Scientist: The target is an SMI1/KNR4 family protein from Bacillaceae: MIHNGQRDEYIAVIENYTLLSLEEILYTWQTLKELLDGGEFEDFSEIEPIGPVKKEFWWNPRWISIATNGGGDDICIDLDPDEGGKIGKIITFWHDWEQREVIADSLEEWITATISHTDH

The starting antibody Fv is: VH: EVKLVESGGGLVQPGGSLRLSCATSGFAFGYRYMAWVRQPPGKALEWLAFIKDAYKGSTTDYSASVKGRFTISRDNSQSILYLQMNTLRAEDSATYYCARVMIGRFALSYWGQGTLVTVSA VL: QVLMTQTPLSLPVSLGDQASISCRSSQSLLDSNGKSYLEWYLQKPGQSPKLLIYKESYRFSGVPDRFSGSGSGTDFTLKISRVEAEDLGVYYCFQSLHYPHTFGGGTKLEIK

Modelled complex:
């Protein structure tokens, strides 16, 4: 348990993502790029990945946010995987937590799984 | 350059109120959790409260010693952190520090210079 | 509330000595990677505290490599391999896993 009391909040939020429009994808990327260029991510050394996600980035410019929970936490396409990872796999990104997790091997797989959980 | 500057300390009578400010610059304030820590003269540091960033709705938590009496808040447009202190007691006399929380951890990576609060009849 | 117990309360040294400061937590501070939510701060006389070590053993930016941290989930040690005059002051451990977050009582590193 990384954040006492906060872990339950994170779990509930991760399951409620909204897909971004193309304009929103660009805006999100630009916002994260401005934070990176401003040095906001320099006070840590490595993330805690689950799966082949490069550990030396808090946010990697080759992670493309495609969905968000509205709280700064995103679902990303990973275009720069660590060894053994598929280019284009789907990972979590938390703006305030170092966990990064591979949740699908492709966008199609992720969308299919998400539709199965939300359709009635 | 990261800067945190506390102000608003001073002499106050028991039962009184004070509002401390922490003016910040050199970082994306709205993206950072922030905290208050105090230190009574000659004693150890005491963690008081934190406030989450704007993306987490600026949710808060407090130590038991101040819960219900103190309120941490933030103005993200001005990059200012606040501590409203009500119902002050002699044991609240301390130097009060604001601190910036490390992204992804709760370590307190940068601290202000502190502001002195003295609660005395 | 998690009790953080530091020993010794005062540690007199000569410059150039190795120094070792202990911190014990009443509860486990382990994260998922086997490292603990344990930080070390130094407060020099008349100054604000400064972060030295986070995540049990990681040096914060600008901290000299003569500082090292280690631990076992409940028992933690800060070592200074060769004490310099700028290292004198009060060292605090801090746990950041359990609410409320808590400091140790401090260890004063001072000249013999």
């Amino acid at each position: 348990m990384i954040h006492n009391g906060q872990r339950d909040e994170y779990i509930a939020v991760i399951e409620n993502y909204t897909l971004l429009s193309l304009e929103e994808i660009l805006y999100t990327w630009q916002t994260l790029k401005e934070l990176l260029d401003g040095g906001e991510f320099e006070d840590f050394s490595e993330i805690e990945p689950i799966g082949p996600v490069k550990k030396e980035f808090w946010w990697n410019p080759r992670w493309i946010s495609i969905a968000t929970n509205g709280g700064g936490d995103d679902i990303c396409i990973d275009l720069d995987p660590d060894e053994g990872g598929k280019i284009g796999k789907i990972i979590t990104f938390w703006h305030d937590w170092e966990q990064r997790e591979v949740i699908a091997d492709s966008l199609e797989e992720w969308i299919t799984a998400t539709i199965s959980h939300t359709d009635h | 350059e990261v800067k945190l500057v506390e102000s608003g300390g001073g002499l106050v009578q028991p039962g009184g109120s004070l509002r401390l400010s922490c003016a910040t610059s050199g970082f994306a304030f709205g993206y950072r959790y922030m905290a208050w820590v105090r230190q009574p003269p000659g004693k150890a540091l005491e963690w008081l409260a934190f406030i989450k960033d704007a993306y987490k709705g600026s949710t808060t938590d407090y130590s038991a010693s101040v819960k219900g009496r103190f309120t941490i808040s933030r103005d993200n447009s001005q990059s200012i952190l606040y501590l409203q202190m009500n119902t002050l007691r002699a044991e609240d006399s301390a130097t009060y520090y604001c601190a910036r929380v490390m992204i992804g951890r709760f370590a307190l990576s940068y601290w202000g210079q502190g502001t002195l609060v003295t609660v005395s009849a | 509330q998690v009790l953080m117990t530091q020993t010794p309360l005062s540690l007199p040294v000569s410059l150039g000595d190795q120094a070792s400061i202990s911190c014990r937590s009443s509860q486990s501070l382990l994260d998922s990677n086997g490292k603990s939510y344990l930080e070390w701060y130094l407060q020099k006389p008349g100054q604000s505290p400064k972060l030295l070590i986070y995540k049990e053993s990681y040096r914060f930016s600008g901290v000299p490599d003569r500082f090292s941290g280690s631990g076992s989930g409940t028992d933690f040690t800060l070592k200074i391999s060769r004490v310099e005059a700028e290292d004198l002051g009060v060292y605090y451990c801090f746990q950041s896993l359990h609410y409320p977050h808590t400091f140790g009582g401090g260890t004063k590193l001072e000249i013999k």

Where do they meet?

Colleague: At an acidic patch including E40, D43, D96 and E98, beside L35, F41, W58 and H95. Those unprefixed residues are the target's; H: and L: mark the antibody's heavy and light chains, each numbered sequentially. All structures and binding effects here come from computation rather than measurement.

Scientist: What happens with H:Y55→H in CDR-H2 and H:R105→P in CDR-H3?

Colleague: The modelled interaction gets weaker. Histidine keeps tyrosine's contacts with G71, G72 and H95, but proline cannot keep arginine's salt bridge to E98. H:R32 also loses its bridge to E40, so lost charge pairing may be responsible.

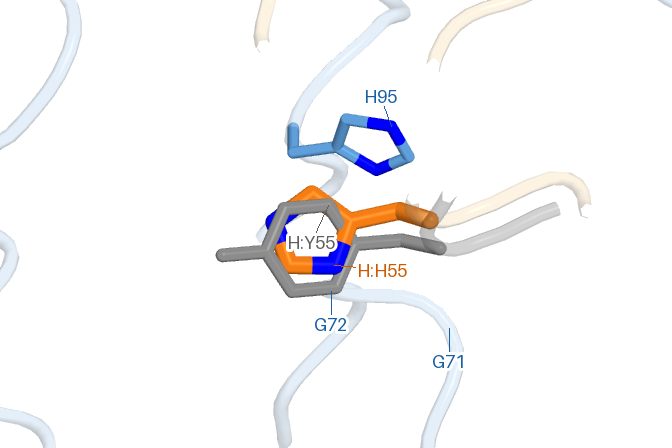
H:Y55→H beside G71, G72 and H95, with the old side chain gray, the new orange and target residues blue. Each close-up shows one of several predicted models, with close polar atoms joined by dashes; some don't hold up in repeat predictions, and the text doesn't count them.

Scientist: And H:R32→H with H:Y33→H, in CDR-H1?

Colleague: Predicted affinity is lower. H:H33 preserves the hydrogen bond to D96. H:H32 hydrogen-bonds to E40, but this shorter, mostly neutral side chain gives up arginine's salt bridges to E40 and D43, the likelier cost.

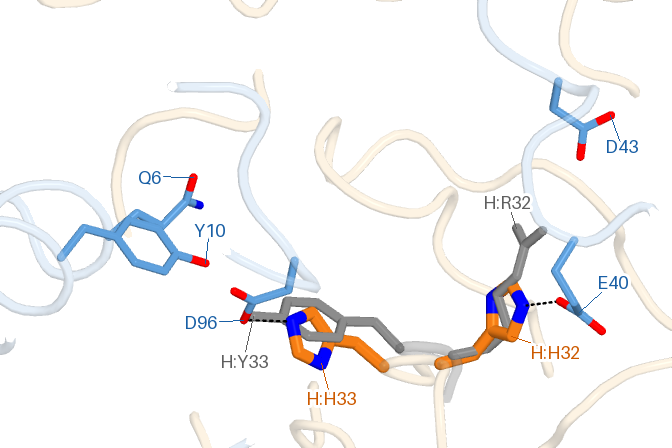
H:R32→H and H:Y33→H with E40, D43 and D96.

Scientist: How about H:Y55→W with L:N33→L in CDR-L1?

Colleague: This design outperforms in silico and becomes the parent. Tryptophan retains tyrosine's contacts and reaches the helix residue L35, while leucine meets W97 where asparagine had no steady partner. Both plausibly bury more nonpolar surface.

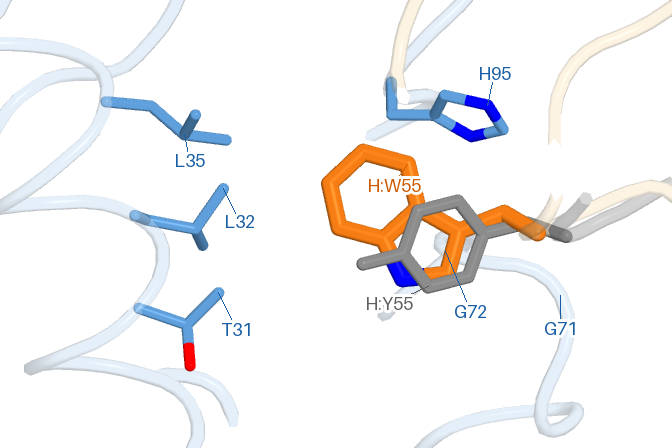
H:Y55→W near L35, G71, G72 and H95.

Scientist: What about H:I103→P in CDR-H3 with L:Y37→R in CDR-L1?

Colleague: The pair is predicted to boost binding and carries forward. Proline stays against F44 and W58, though isoleucine's F41 contact and backbone hydrogen bond to S45 go. L:R37 trades tyrosine's N4 contact for a salt bridge to E98, which H:R105 releases. That new pairing may offset the losses.

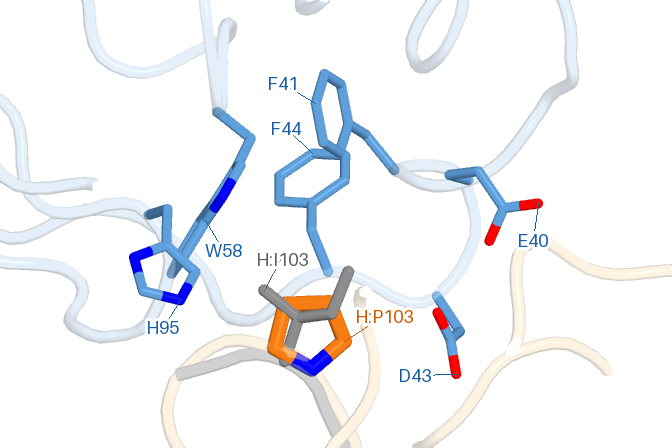
H:I103→P among F41, F44 and W58.

Scientist: Suppose we make H:R32→Y and H:R105→W?

Colleague: That underperforms in silico. Tyrosine touches E40 and F44 but forms neither of arginine's salt bridges, and tryptophan lies against E98 instead of D96. H:R100 loses its bridge to D43 too. Uncharged rings seem poor substitutes beside these carboxylates.

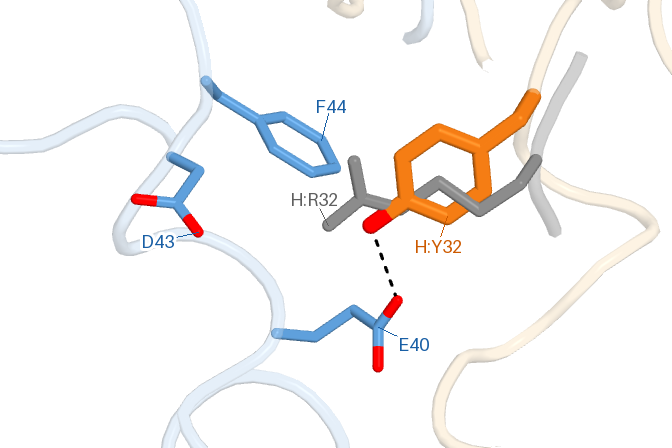
H:R32→Y with E40, D43 and F44.

Scientist: And H:G57→R in CDR-H2 with H:R105→P?

Colleague: Predicted affinity is about the same, so the parent stays. Neither residue at H:57 engages the target steadily. Proline exchanges the D96 contact for S45, perhaps cheaply now that H:R105 has no salt bridge to lose.

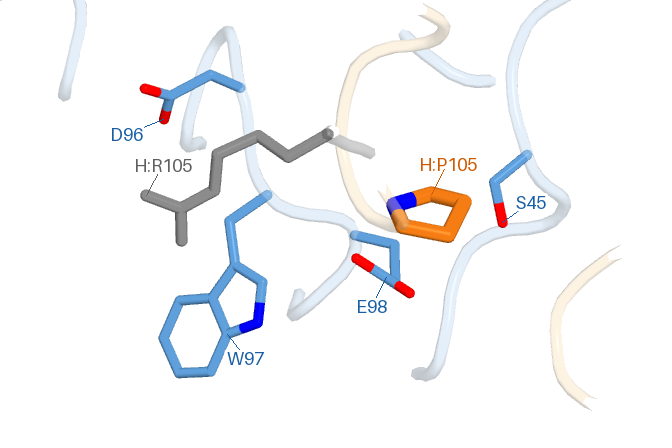
H:R105→P near S45, D96 and E98.

Scientist: What of H:D53→L in CDR-H2 and L:K55→Y in CDR-L2?

Colleague: The modelled interaction gets far weaker, with no reliable placement of the antibody. In the parent, aspartate hydrogen-bonds to H95, while lysine bridges E48 and E98 and bonds to E46's backbone. Leucine cannot supply that hydrogen bond, nor tyrosine that charge; either loss could matter.

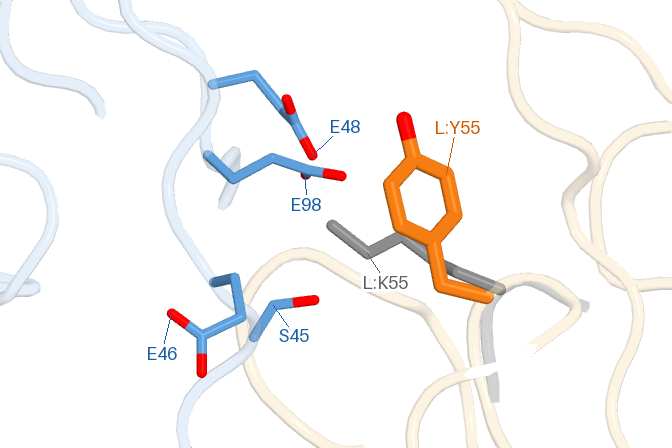
L:K55→Y overlaid on the parent's pose, with E46, E48 and E98.

Scientist: And H:D53→K with the framework mutation L:Y54→F?

Colleague: Predicted affinity is much lower, and the binding mode is uncertain. Phenylalanine keeps the ring that rested against S45, whereas lysine reverses the charge of H95's partner. I suspect the aspartate matters, though no design changes it alone.

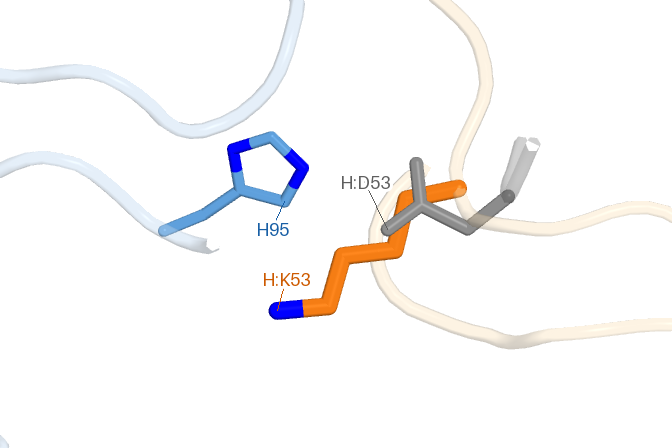
H:D53→K beside H95.

Scientist: What do H:P103→G and H:R105→P do together?

Colleague: The modelled interaction gets stronger, making this the parent. Glycine gives up F44 and W58 but restores the backbone hydrogen bond to S45, and H:P105 touches S45 rather than D96. The pose shifts, and H:R32 releases E40. A flexible glycine near a rigid proline may help the loop fit.

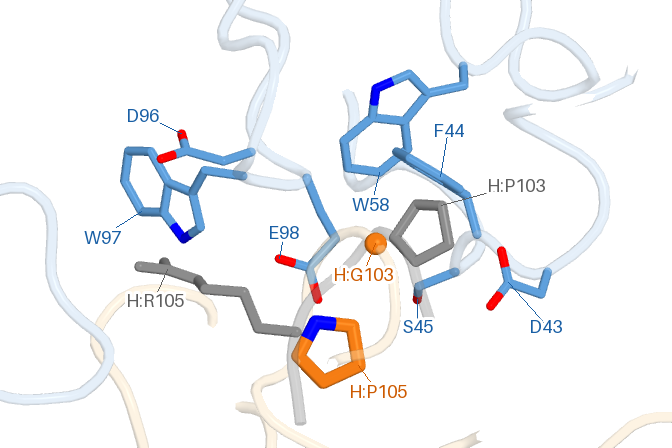
H:P103→G and H:R105→P with F44, S45, W58 and D96.

Scientist: How does H:R32→W fare with H:W55→Y?

Colleague: It underperforms badly in silico. H:W32 keeps the F44 contact and hydrogen-bonds to E40 but forfeits the D43 salt bridge. The smaller H:Y55 no longer reaches L35. Both losses probably contribute.

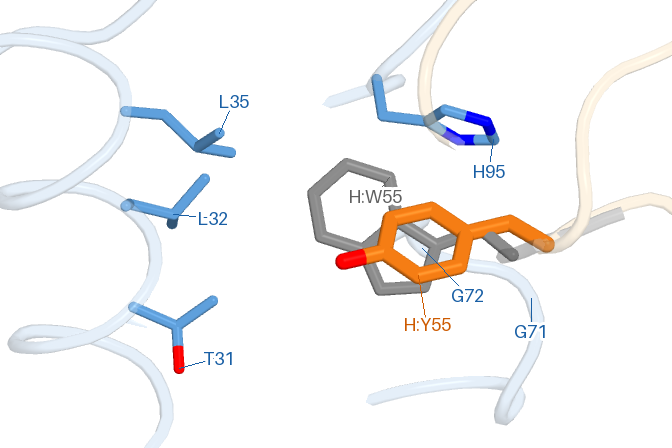
H:W55→Y near L35, G71, G72 and H95.

Scientist: And H:M102→V with H:G104→S, within CDR-H3?

Colleague: They are predicted to diminish binding sharply, leaving no dependable pose. Methionine lay along D43, F44 and S45, while glycine just grazed W58, D96 and E98. Branched valine may be too short, or serine may crowd the loop.

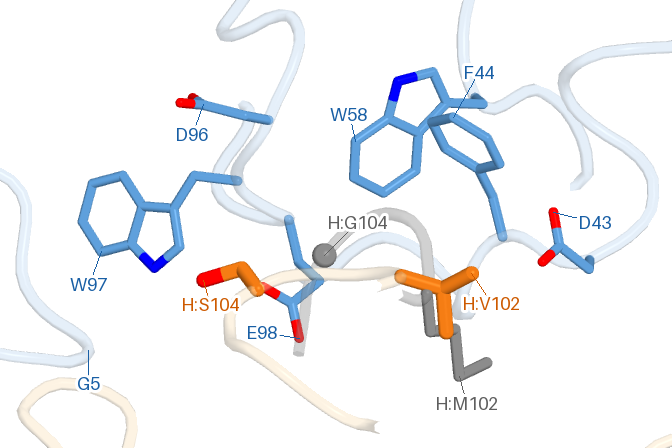
H:M102→V and H:G104→S overlaid on the parent's pose, with D43, F44, W58 and D96.

Scientist: What about H:G103→L with L:Y99→I in CDR-L3?

Colleague: Predicted affinity is lower. Leucine keeps the S45 backbone bond and adds F41, F44 and W58, while H:R32 leaves F44. L:99 has no lasting contact either way. The contacts don't readily explain this drop.

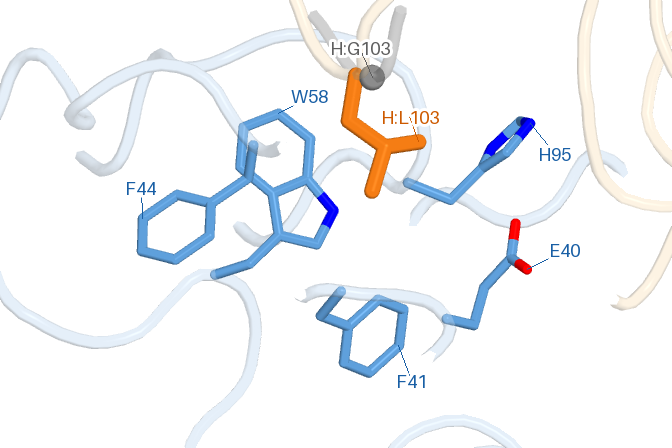
H:G103→L among F41, F44 and W58.

Scientist: And L:S96→T with L:Y99→L, both in CDR-L3?

Colleague: The modelled interaction is essentially unchanged, and the parent stands. Serine only brushed N4 and G5, and neither new residue holds a contact, so these positions seem peripheral.

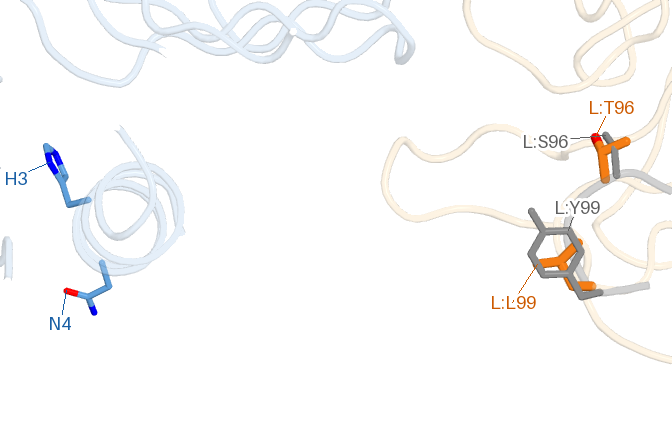
L:S96→T and L:Y99→L with the target's H3 and N4.

Scientist: What follows from H:R32→S with L:F60→G in CDR-L2?

Colleague: Predicted affinity falls steeply, and no convincing complex emerges. Arginine bridged D43 and touched F44, while phenylalanine also lay against D43. Shrinking both presumably strips that aspartate of support from each chain.

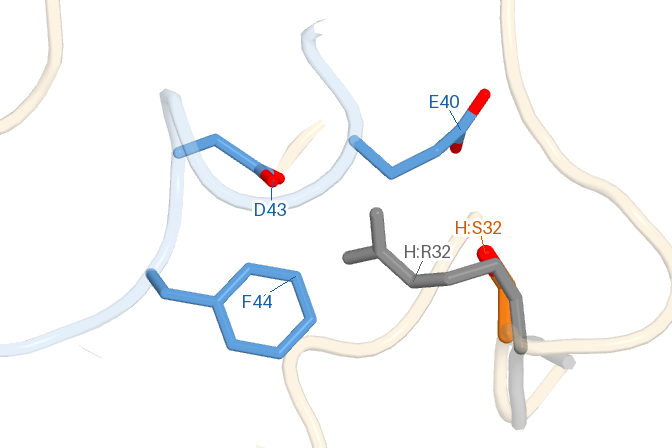
H:R32→S overlaid on the parent's pose, with E40, D43 and F44.

Scientist: How about L:Y54→R with L:L97→G in CDR-L3?

Colleague: This underperforms in silico. Arginine only skims S45, where tyrosine sat snugly. Glycine loses leucine's I2 contact and backbone hydrogen bond to G5. L:K35 also releases E48, and H:R32 regaining E40 apparently cannot compensate.

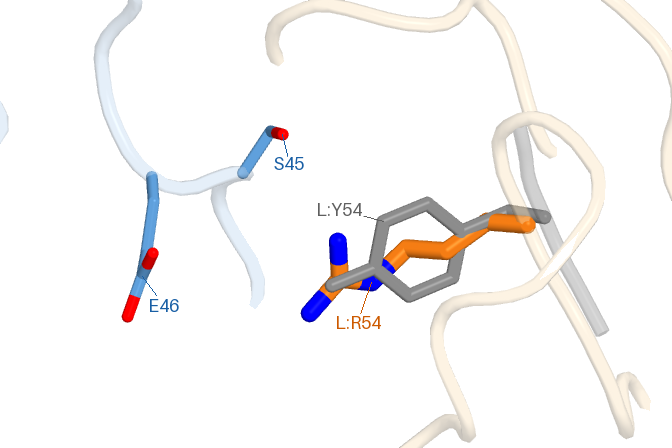
L:Y54→R beside S45 and E46.

Scientist: And H:K56→N in CDR-H2 with H:M102→H?

Colleague: The modelled interaction gets much weaker, without a trustworthy pose. Lysine bridged E9 and D73, bonded to G71's backbone and touched H95; asparagine lacks its charge and reach. Histidine may also fit poorly along D43 to S45, where methionine could flex.

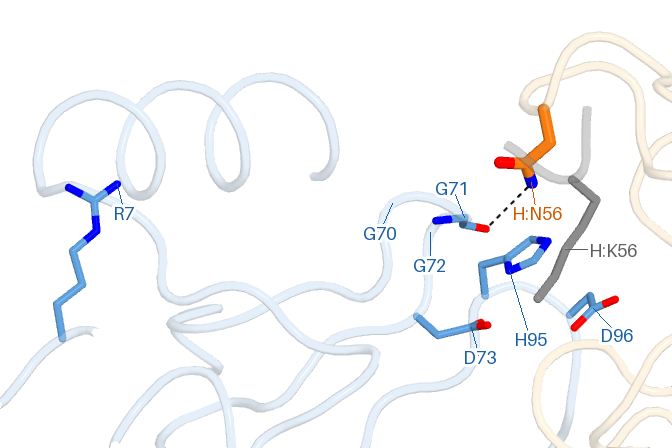
H:K56→N overlaid on the parent's pose, with G71, D73 and H95.

Scientist: Which design comes out best overall?

Colleague: The one carrying H:Y55→W, H:I103→G, H:R105→P, L:N33→L and L:Y37→R, with predicted affinity far higher than the start: VH: EVKLVESGGGLVQPGGSLRLSCATSGFAFGYRYMAWVRQPPGKALEWLAFIKDAWKGSTTDYSASVKGRFTISRDNSQSILYLQMNTLRAEDSATYYCARVMGGPFALSYWGQGTLVTVSA VL: QVLMTQTPLSLPVSLGDQASISCRSSQSLLDSLGKSRLEWYLQKPGQSPKLLIYKESYRFSGVPDRFSGSGSGTDFTLKISRVEAEDLGVYYCFQSLHYPHTFGGGTKLEIK

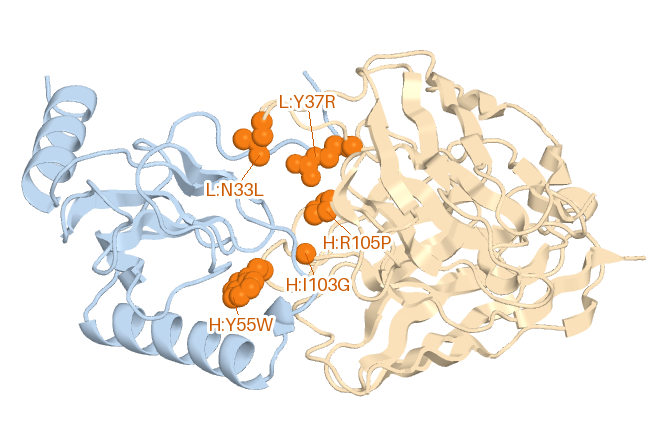
The final complex, target pale blue and antibody pale orange, with changed side chains as orange spheres.

Scientist: So what does this target want?

Colleague: The predictions favor long, positive side chains facing its carboxylates: H:R32 and H:R100 at D43, H:K56 at E9 and D73, L:R37 at E98, and L:K55 at E48 and E98. H:D53 and H:Y33 supply hydrogen bonds to H95 and D96. Nonpolar contact comes from a large ring at H:55 reaching L35, flexible H:M102 along D43 to S45, L:L33 against W97 and L:L97 against I2. In CDR-H3, they favor H:G103 with H:P105, letting the backbone meet S45.

Mutations came in pairs, so individual credit is inferred. Still, the predictions argue against neutralizing those salt bridges, replacing H:D53 or H:M102, or adding bulk at H:103 merely to gain contacts.